Designing a minibinder against bacterial cytidine deaminase

The binder covers the N-terminal end of a bacterial cytidine deaminase: a largely hydrophobic tail, the helix that follows it, and the edge of a nearby strand. All structures and binding effects described here come from computation, and none has been measured.

Target sequence: MLINDKVLLQMANDARKNAYCPYSKFPVGAALLCSDGAVFTGVNVENAVNGLSICAERTAIFKAISEGHHDFVKLAVSCASDACRPCGACRQVIFEHAPEIEILMGNPDGSFVRTTIRDLLPEAFERPG

Starting binder: QSRAERLLRALVRAYRSGDEDEFDRLFDNNDDVSDAFYEMYKAAGARSLRETMEALARRLDRQ

Predicted starting complex, target first:
């Protein structure tokens, strides 16, 4: 028994209202569903030093890990773009922690495009062996 | 009782009995059920399905 795709995307959409994005002015929200039914939300938190900015997906993942959750089944991402996509760095972090995860890429109208992290990051970096 | 309330009580029964197929069927096929679930999630400050279902059950039991 798990929260469905519609509700998970709504959680991501509502979370993005808390984004700190004064530089891009592009709020992003994420909602990470764990196998035990827990949900962790995240938003982008930007920094004047671009390398210190953190995306919504990483905020959600790192929050979940810091609270002892490691088994992630679905990630919803919401922003103003159609099929809201994780950036390349976020795709690598998602792959590291959940290589089989489904991703819901939200549309502004509340619908979504479903994909997997493997489809978004084919030939992802993995350490040998 | 309303259709939404009847379906929410059925959702709580499926949750309590561990009937995953019935829970998923109710939740996925009824927008009024999933909308009410999410309103309870927000109102209760819940962090999980379990916390939300417990809060929803308490509300319905008072009615």
């Amino acid at each position: 028994m798990l929260i469905n795709d519609k509700v998970l995307l709504q959680m991501a959409n509502d979370a993005r209202k808390n984004a700190y994005c004064p530089y891009s002015k592009f709020p992003v929200g994420a909602a990470l569903l764990c196998s035990d039914g827990a949900v962790f939300t995240g938003v982008n938190v930007e920094n004047a030093v671009n390398g210190l900015s953190i995306c919504a997906e990483r905020t959600a993942i790192f929050k979940a890990i810091s609270e002892g959750h490691h088994d992630f089944v679905k990630l919803a991402v919401s922003c103003a773009s159609d099929a809201c996509r994780p950036c390349g760095a976020c795709r690598q972090v998602i792959f590291e922690h959940a290589p089989e995860i489904e991703i819901l890429m939200g549309n502004p109208d509340g619908s979504f495009v479903r994909t997997t992290i493997r489809d978004l990051l084919p030939e992802a970096f993995e350490r040998p062996g | 009782q309303s259709r939404a309330e009847r379906l929410l009580r059925a959702l709580v029964r499926a949750y309590r009995s561990g009937d995953e197929d019935e829970f998923d069927r109710l939740f996925d096929n009824n927008d009024d059920v999933s909308d009410a679930f999410y309103e309870m999630y927000k109102a209760a400050g819940a962090r999980s399905l379990r916390e939300t279902m417990e809060a929803l059950a308490r509300r319905l039991d008072r009615q």

In the starting model, the binder's Phe27 and Phe37 lie against the target's Ile3 and Val7. Binder Tyr38 stretches along the target helix, while binder Arg47 pairs backbones with target Val39 in the strand. Every swap is made in the binder, and each mutant is compared with the parent sequence, the leading design at that point.

1. Glu20Gln + Phe23Leu leaves predicted binding about unchanged. Both helix 2 positions still touch target Met1, and Gln20 also reaches Leu2 and hydrogen-bonds to its backbone. Elsewhere, gains are accompanied by losses, including binder Asp35's salt bridge to target Lys6. The parent sequence stays.

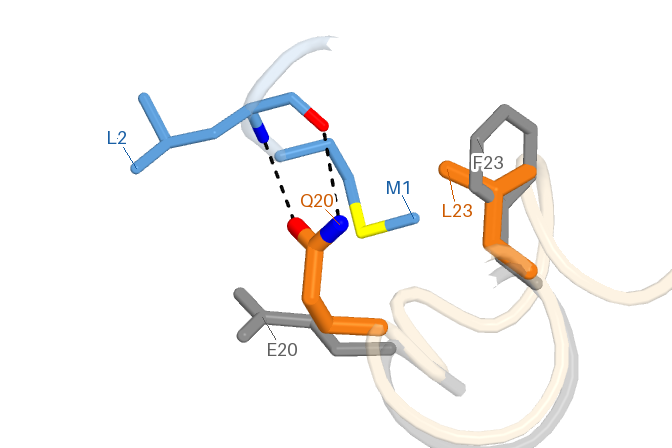
Glu20Gln + Phe23Leu beside target Met1 and Leu2, with the old binder overlaid on the new pose, old side chains in gray, new ones in orange and target residues in blue. Each close-up shows one of several predicted models, with close polar atoms joined by dashes; a bond that most other predictions lack is treated as absent in the text.

2. Ala4Ser + Phe27Tyr underperforms badly in silico and is dropped. Ala4, in helix 1, has no lasting contact with the target, whereas Phe27, in helix 2, nestles against target Ile3, Asn4 and Val7. A hydroxyl may fit poorly there in this parent, but the mutant cannot be placed reliably enough to check.

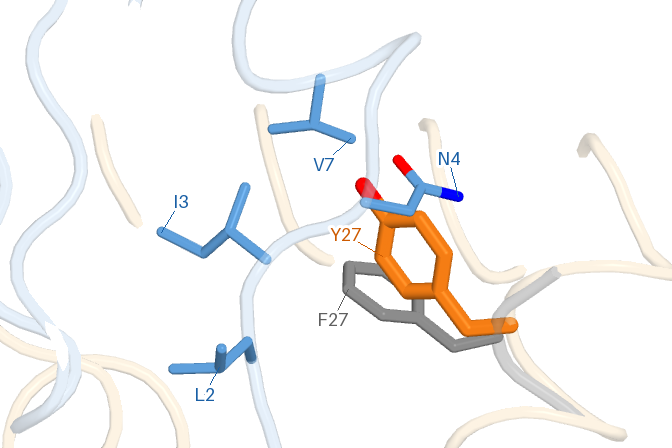
Phe27Tyr overlaid on the parent's pose, near target Leu2, Ile3, Asn4 and Val7.

3. With Glu20Leu + Phe37Tyr + Ser48Thr + Leu49Ile, predicted affinity falls steeply. The parent's Phe37 and Leu49 both meet target Ile3, so adding polarity to one and moving the branch point of the other could disturb that hydrophobic patch. No dependable complex emerges, and no single swap can be blamed.

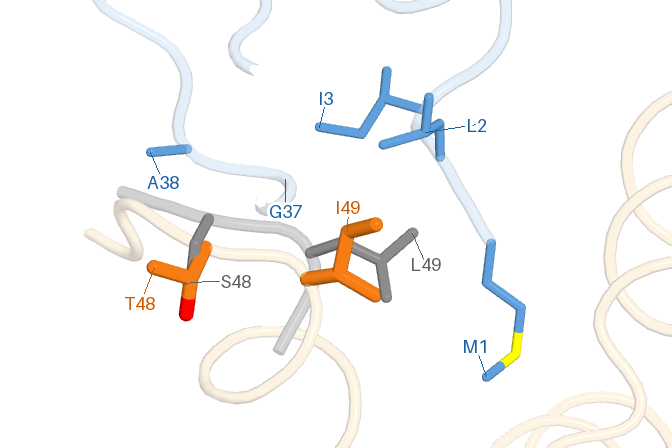
Leu49Ile and Ser48Thr overlaid on the parent's pose, near target Met1, Leu2, Ile3, Gly37 and Ala38.

4. Lys42Asn + Arg47Gly is predicted to be highly damaging. Lys42 only grazes target Asp14, but Arg47, in the loop before helix 4, adds a salt bridge with target Glu67 to its backbone pairing. Glycine removes the charge and probably loosens the loop, though the binding mode is uncertain and Asn42 may also contribute.

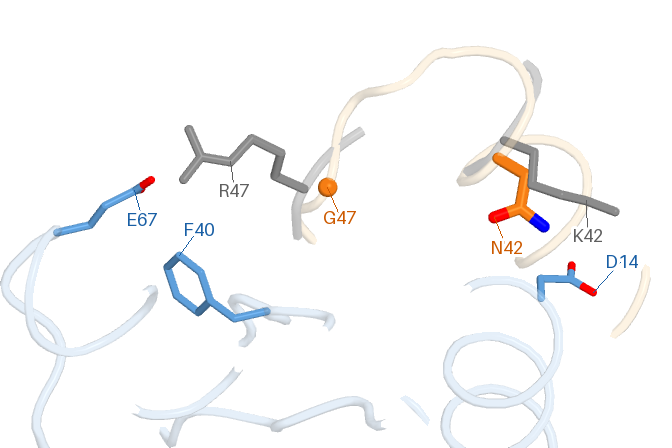
Arg47Gly and Lys42Asn overlaid on the parent's pose, near target Asp14, Phe40 and Glu67.

5. Asp35Trp greatly improves predicted binding. This helix 3 position trades a salt bridge with target Lys6 for a broad ring lying across Lys6, Val7 and Gln10. Burying that surface is probably worth more than an exposed ion pair, especially as binder Asp31 still pairs with the lysine. This mutant becomes the parent sequence.

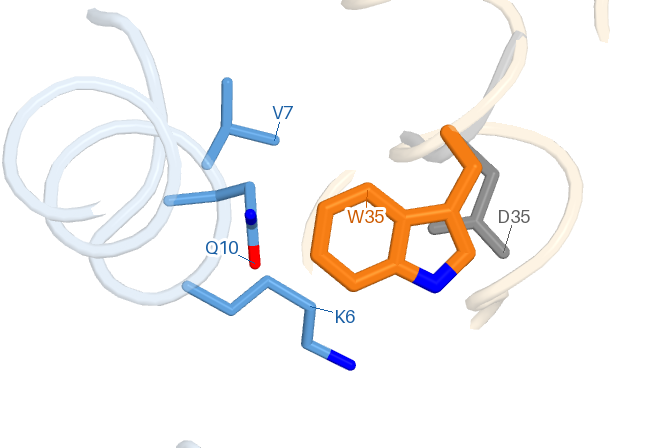
Asp35Trp against target Lys6, Val7 and Gln10.

6. Ser48Ile sharply reduces predicted binding and is discarded. The loop serine only brushes target Gly37 and Ala38, and the mutant has no trustworthy placement. A β-branched hydrophobic residue may distort the loop where its neighbours hydrogen-bond to the target strand.

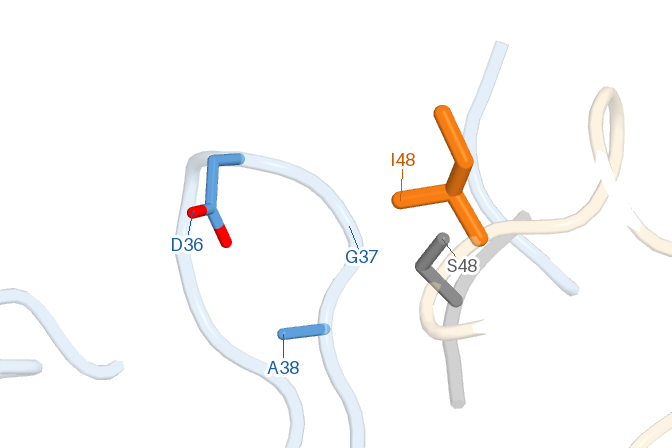
Ser48Ile near target Asp36, Gly37 and Ala38.

7. Predicted affinity drops a long way with Ser17Ala + Phe23Glu + Trp35Lys + Leu49Ala. Position 17 stays clear of the target and Glu23 hardly reaches target Met1. Ala49 still touches the tail, but the backbone bond to target Gly37 goes. Lys35 gives up the tryptophan's coverage and merely skims target Gln10, a likely contributor given mutant 5.

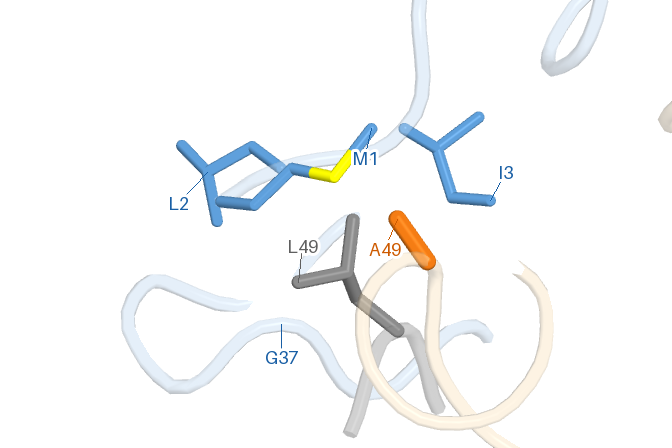
Leu49Ala beside target Met1, Leu2, Ile3 and Gly37.

8. Phe23Leu + Phe27Leu + Arg47Lys + Ser48Arg underperforms the parent sequence in silico. The binder shifts on the target: Leu23 and Leu27 pick up target Leu2, but Leu27 misses Ile3 and Val7. Neither loop residue holds a lasting contact, and the backbone pairing with target Val39 disappears. Keeping a positive charge at 47 evidently does not guarantee that pairing.

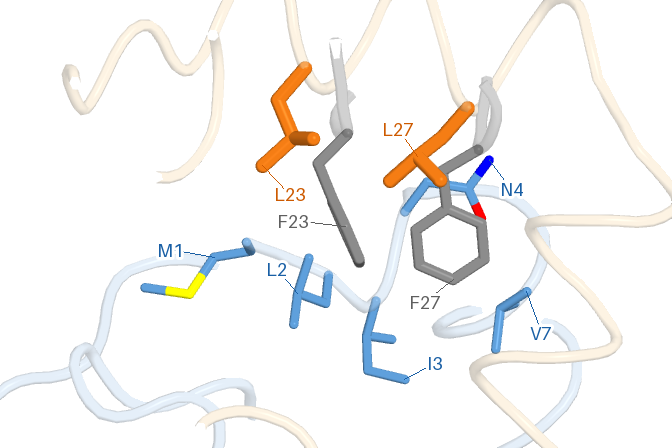
Phe27Leu and Phe23Leu near target Met1, Leu2, Ile3, Asn4 and Val7.

9. Phe27Tyr alone is predicted to be severely damaging. The phenylalanine's snug arrangement against target Ile3, Asn4 and Val7 gives way to an unresolved binding mode. Here the added hydroxyl is the only difference, suggesting that this parent lacks room or a partner for it.

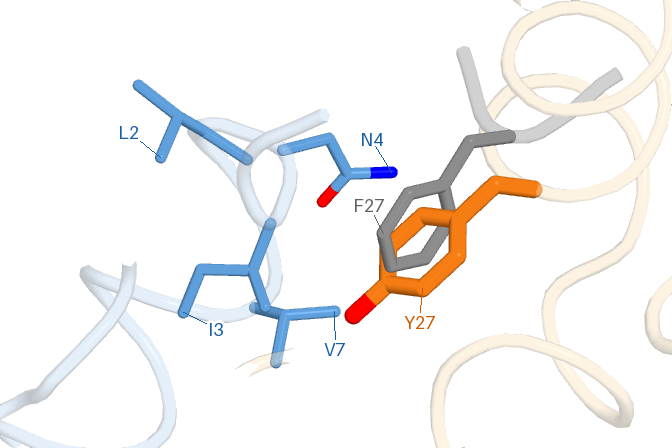
Phe27Tyr near target Leu2, Ile3, Asn4 and Val7.

10. For Phe23Leu + Phe27Trp + Asp28Glu + Asp31Glu, predicted binding is greatly reduced. Tryptophan may crowd the site beside target Ile3 and Val7, and lengthening Asp31 could upset its salt bridge with target Lys6. Without a reliable model of the complex, both ideas remain guesses.

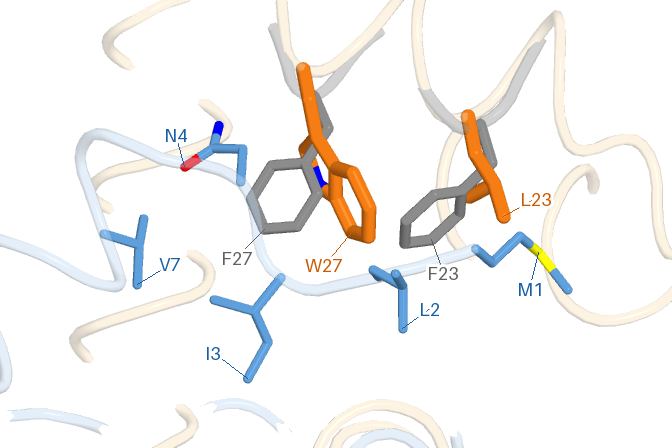
Phe27Trp and Phe23Leu overlaid on the parent's pose, near the target's Met1 to Asn4 and Val7.

11. Tyr38Gln sends predicted affinity far down. The helix 3 tyrosine spans target Val7, Gln10, Met11 and Asp14, hydrogen-bonding to the last. Glutamine can also donate a hydrogen bond, but probably offers too little nonpolar surface, and the mutant finds no convincing position.

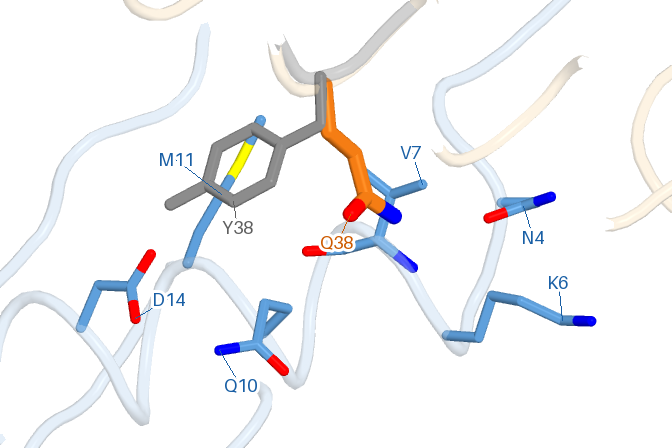
Tyr38Gln overlaid on the parent's pose, near target Asn4, Lys6, Val7, Gln10, Met11 and Asp14.

12. Tyr38Phe also underperforms by a wide margin in silico. The ring still meets target Gln10, Met11 and Asp14, but loses Val7 and the hydrogen bond, while binder Phe27 slips off target Ile3. In this parent, the hydroxyl appears to help seat the large ring. Trp35 remains the only swap carried forward.

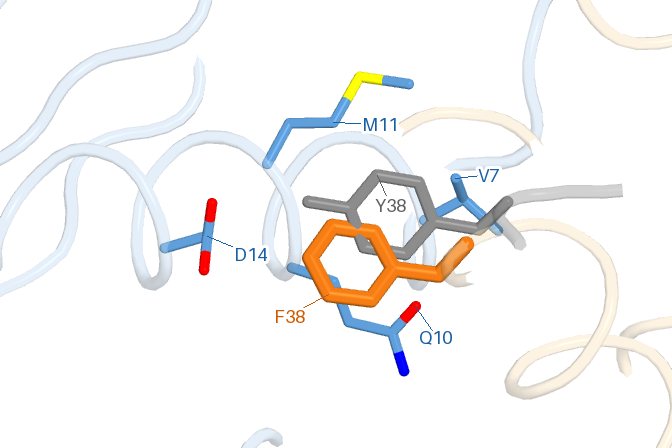
Tyr38Phe beside target Val7, Gln10, Met11 and Asp14.

13. Phe23Ile + Ser34Val + Tyr38Val + Leu49Gly is predicted to be advantageous. Val34, in helix 3, exchanges a hydrogen bond to target Asn4 for contact across Lys6, Val7 and Gln10. Val38 reaches Gln10, Met11 and Asp14 with no hydroxyl, so that bond is dispensable here. Ile23 and Gly49 make only glancing contact with the tail. Smaller side chains may let the helices settle together differently, though no swap can be credited alone. All four enter the parent sequence.

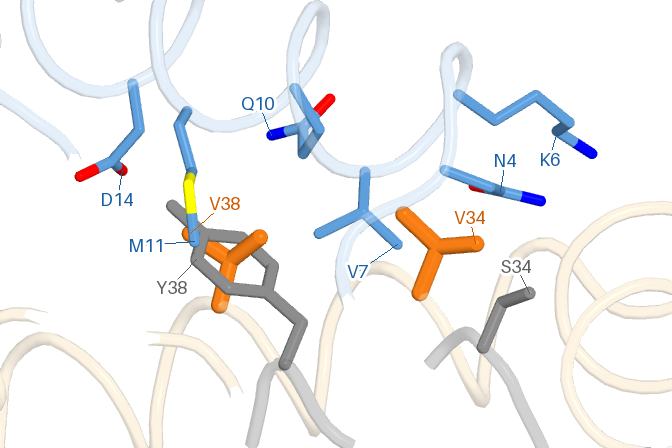
Tyr38Val and Ser34Val near target Asn4, Lys6, Val7, Gln10, Met11 and Asp14.

14. Predicted affinity rises with Phe27Tyr + Tyr41His, and both swaps are kept. Tyr27 retains contact with target Asn4 and Val7 and adds a hydrogen bond to the Leu2 backbone. His41, in helix 3, meets target Met11 as tyrosine did, and binder Glu20 gains a bond to the Met1 backbone. The contrast with mutant 9 suggests that the trimmed positions 23 and 49 make room for the hydroxyl, although His41 may share the credit.

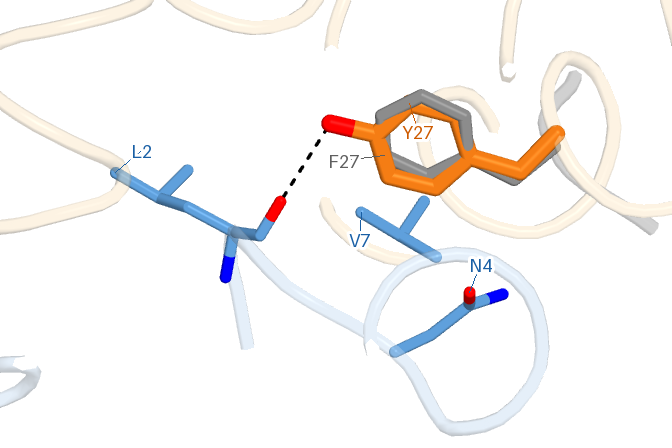
Phe27Tyr beside target Leu2, Asn4 and Val7.

15. Ser48Asn is predicted to be tolerated, with no clear gain. Asparagine rests more fully on target Gly37 than serine does. Together with mutant 6, which had a different parent, this hints that the loop prefers a small polar residue. Ser48 stays.

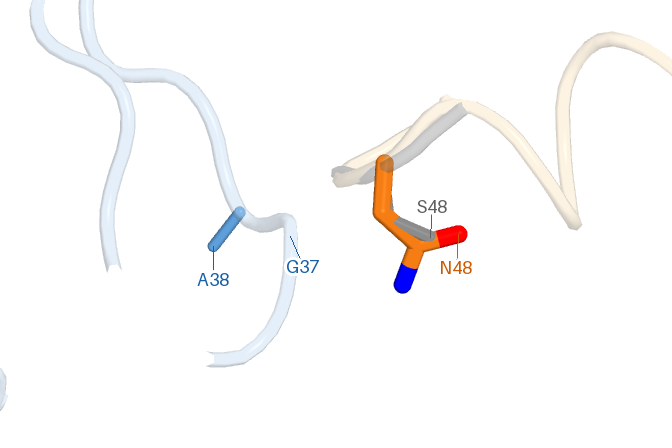
Ser48Asn beside target Gly37 and Ala38.

16. His41Phe leaves predicted binding essentially the same. Phenylalanine keeps target Met11 and also reaches Val39, to no evident benefit. Histidine's polar atoms therefore seem unnecessary here, but the parent sequence is retained.

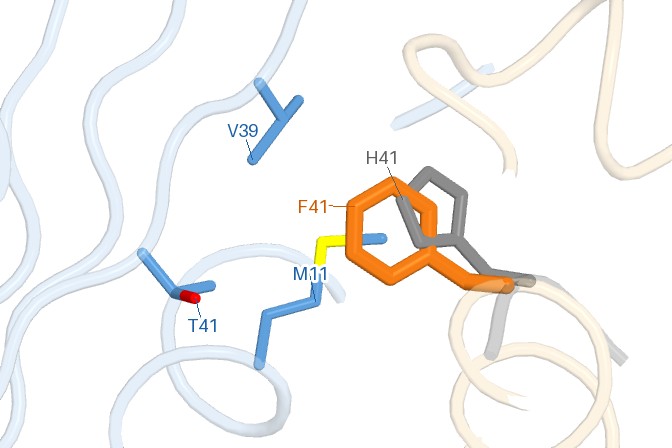
His41Phe near target Met11, Val39 and Thr41.

The best design overall is mutant 14, which carries Phe23Ile + Phe27Tyr + Ser34Val + Asp35Trp + Tyr38Val + Tyr41His + Leu49Gly. It far outperforms the starting binder in silico, and its interface is modelled with confidence.

Final binder: QSRAERLLRALVRAYRSGDEDEIDRLYDNNDDVVWAFVEMHKAAGARSGRETMEALARRLDRQ

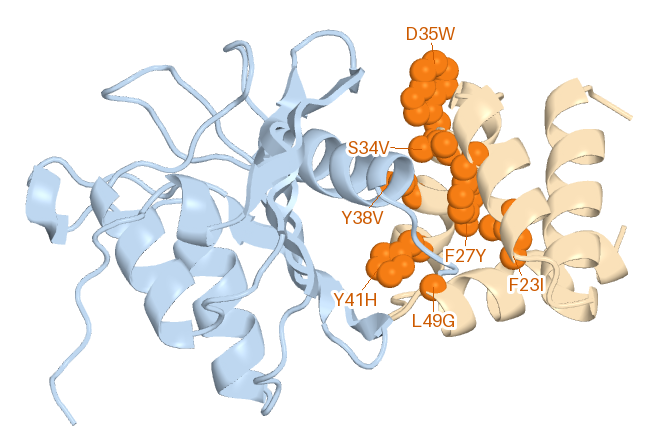
The whole final complex, with the target in pale blue, the binder in pale orange and side chains that differ from the start as orange spheres.

The predictions favor nonpolar coverage of the target helix from Lys6 to Asp14. The binder's Val34, Trp35 and Val38 supply it, with Phe37 against target Ile3 and Val7 and a ring at 41 against target Met11. Tryptophan at 35 is the only gain traced to a single swap, although its contact narrows to target Gln10 in the final model.

Polar contacts surround this patch. Binder Asp31 pairs with target Lys6, Lys42 with target Asp14, and Arg47 with target Glu67, while the Arg47 backbone bonds to target Val39. At the tail, the predictions favor an aromatic residue at 27, with tyrosine succeeding only alongside the other late swaps, including smaller residues at 23 and 49.

They argue against isoleucine at 48, against exchanging Tyr38 for glutamine or phenylalanine on its own, and, less directly, against replacing Arg47 or putting a charge back at 35. Above all, positions 27 and 38 appear to depend on their surroundings, so a swap there should be judged in the sequence that will carry it.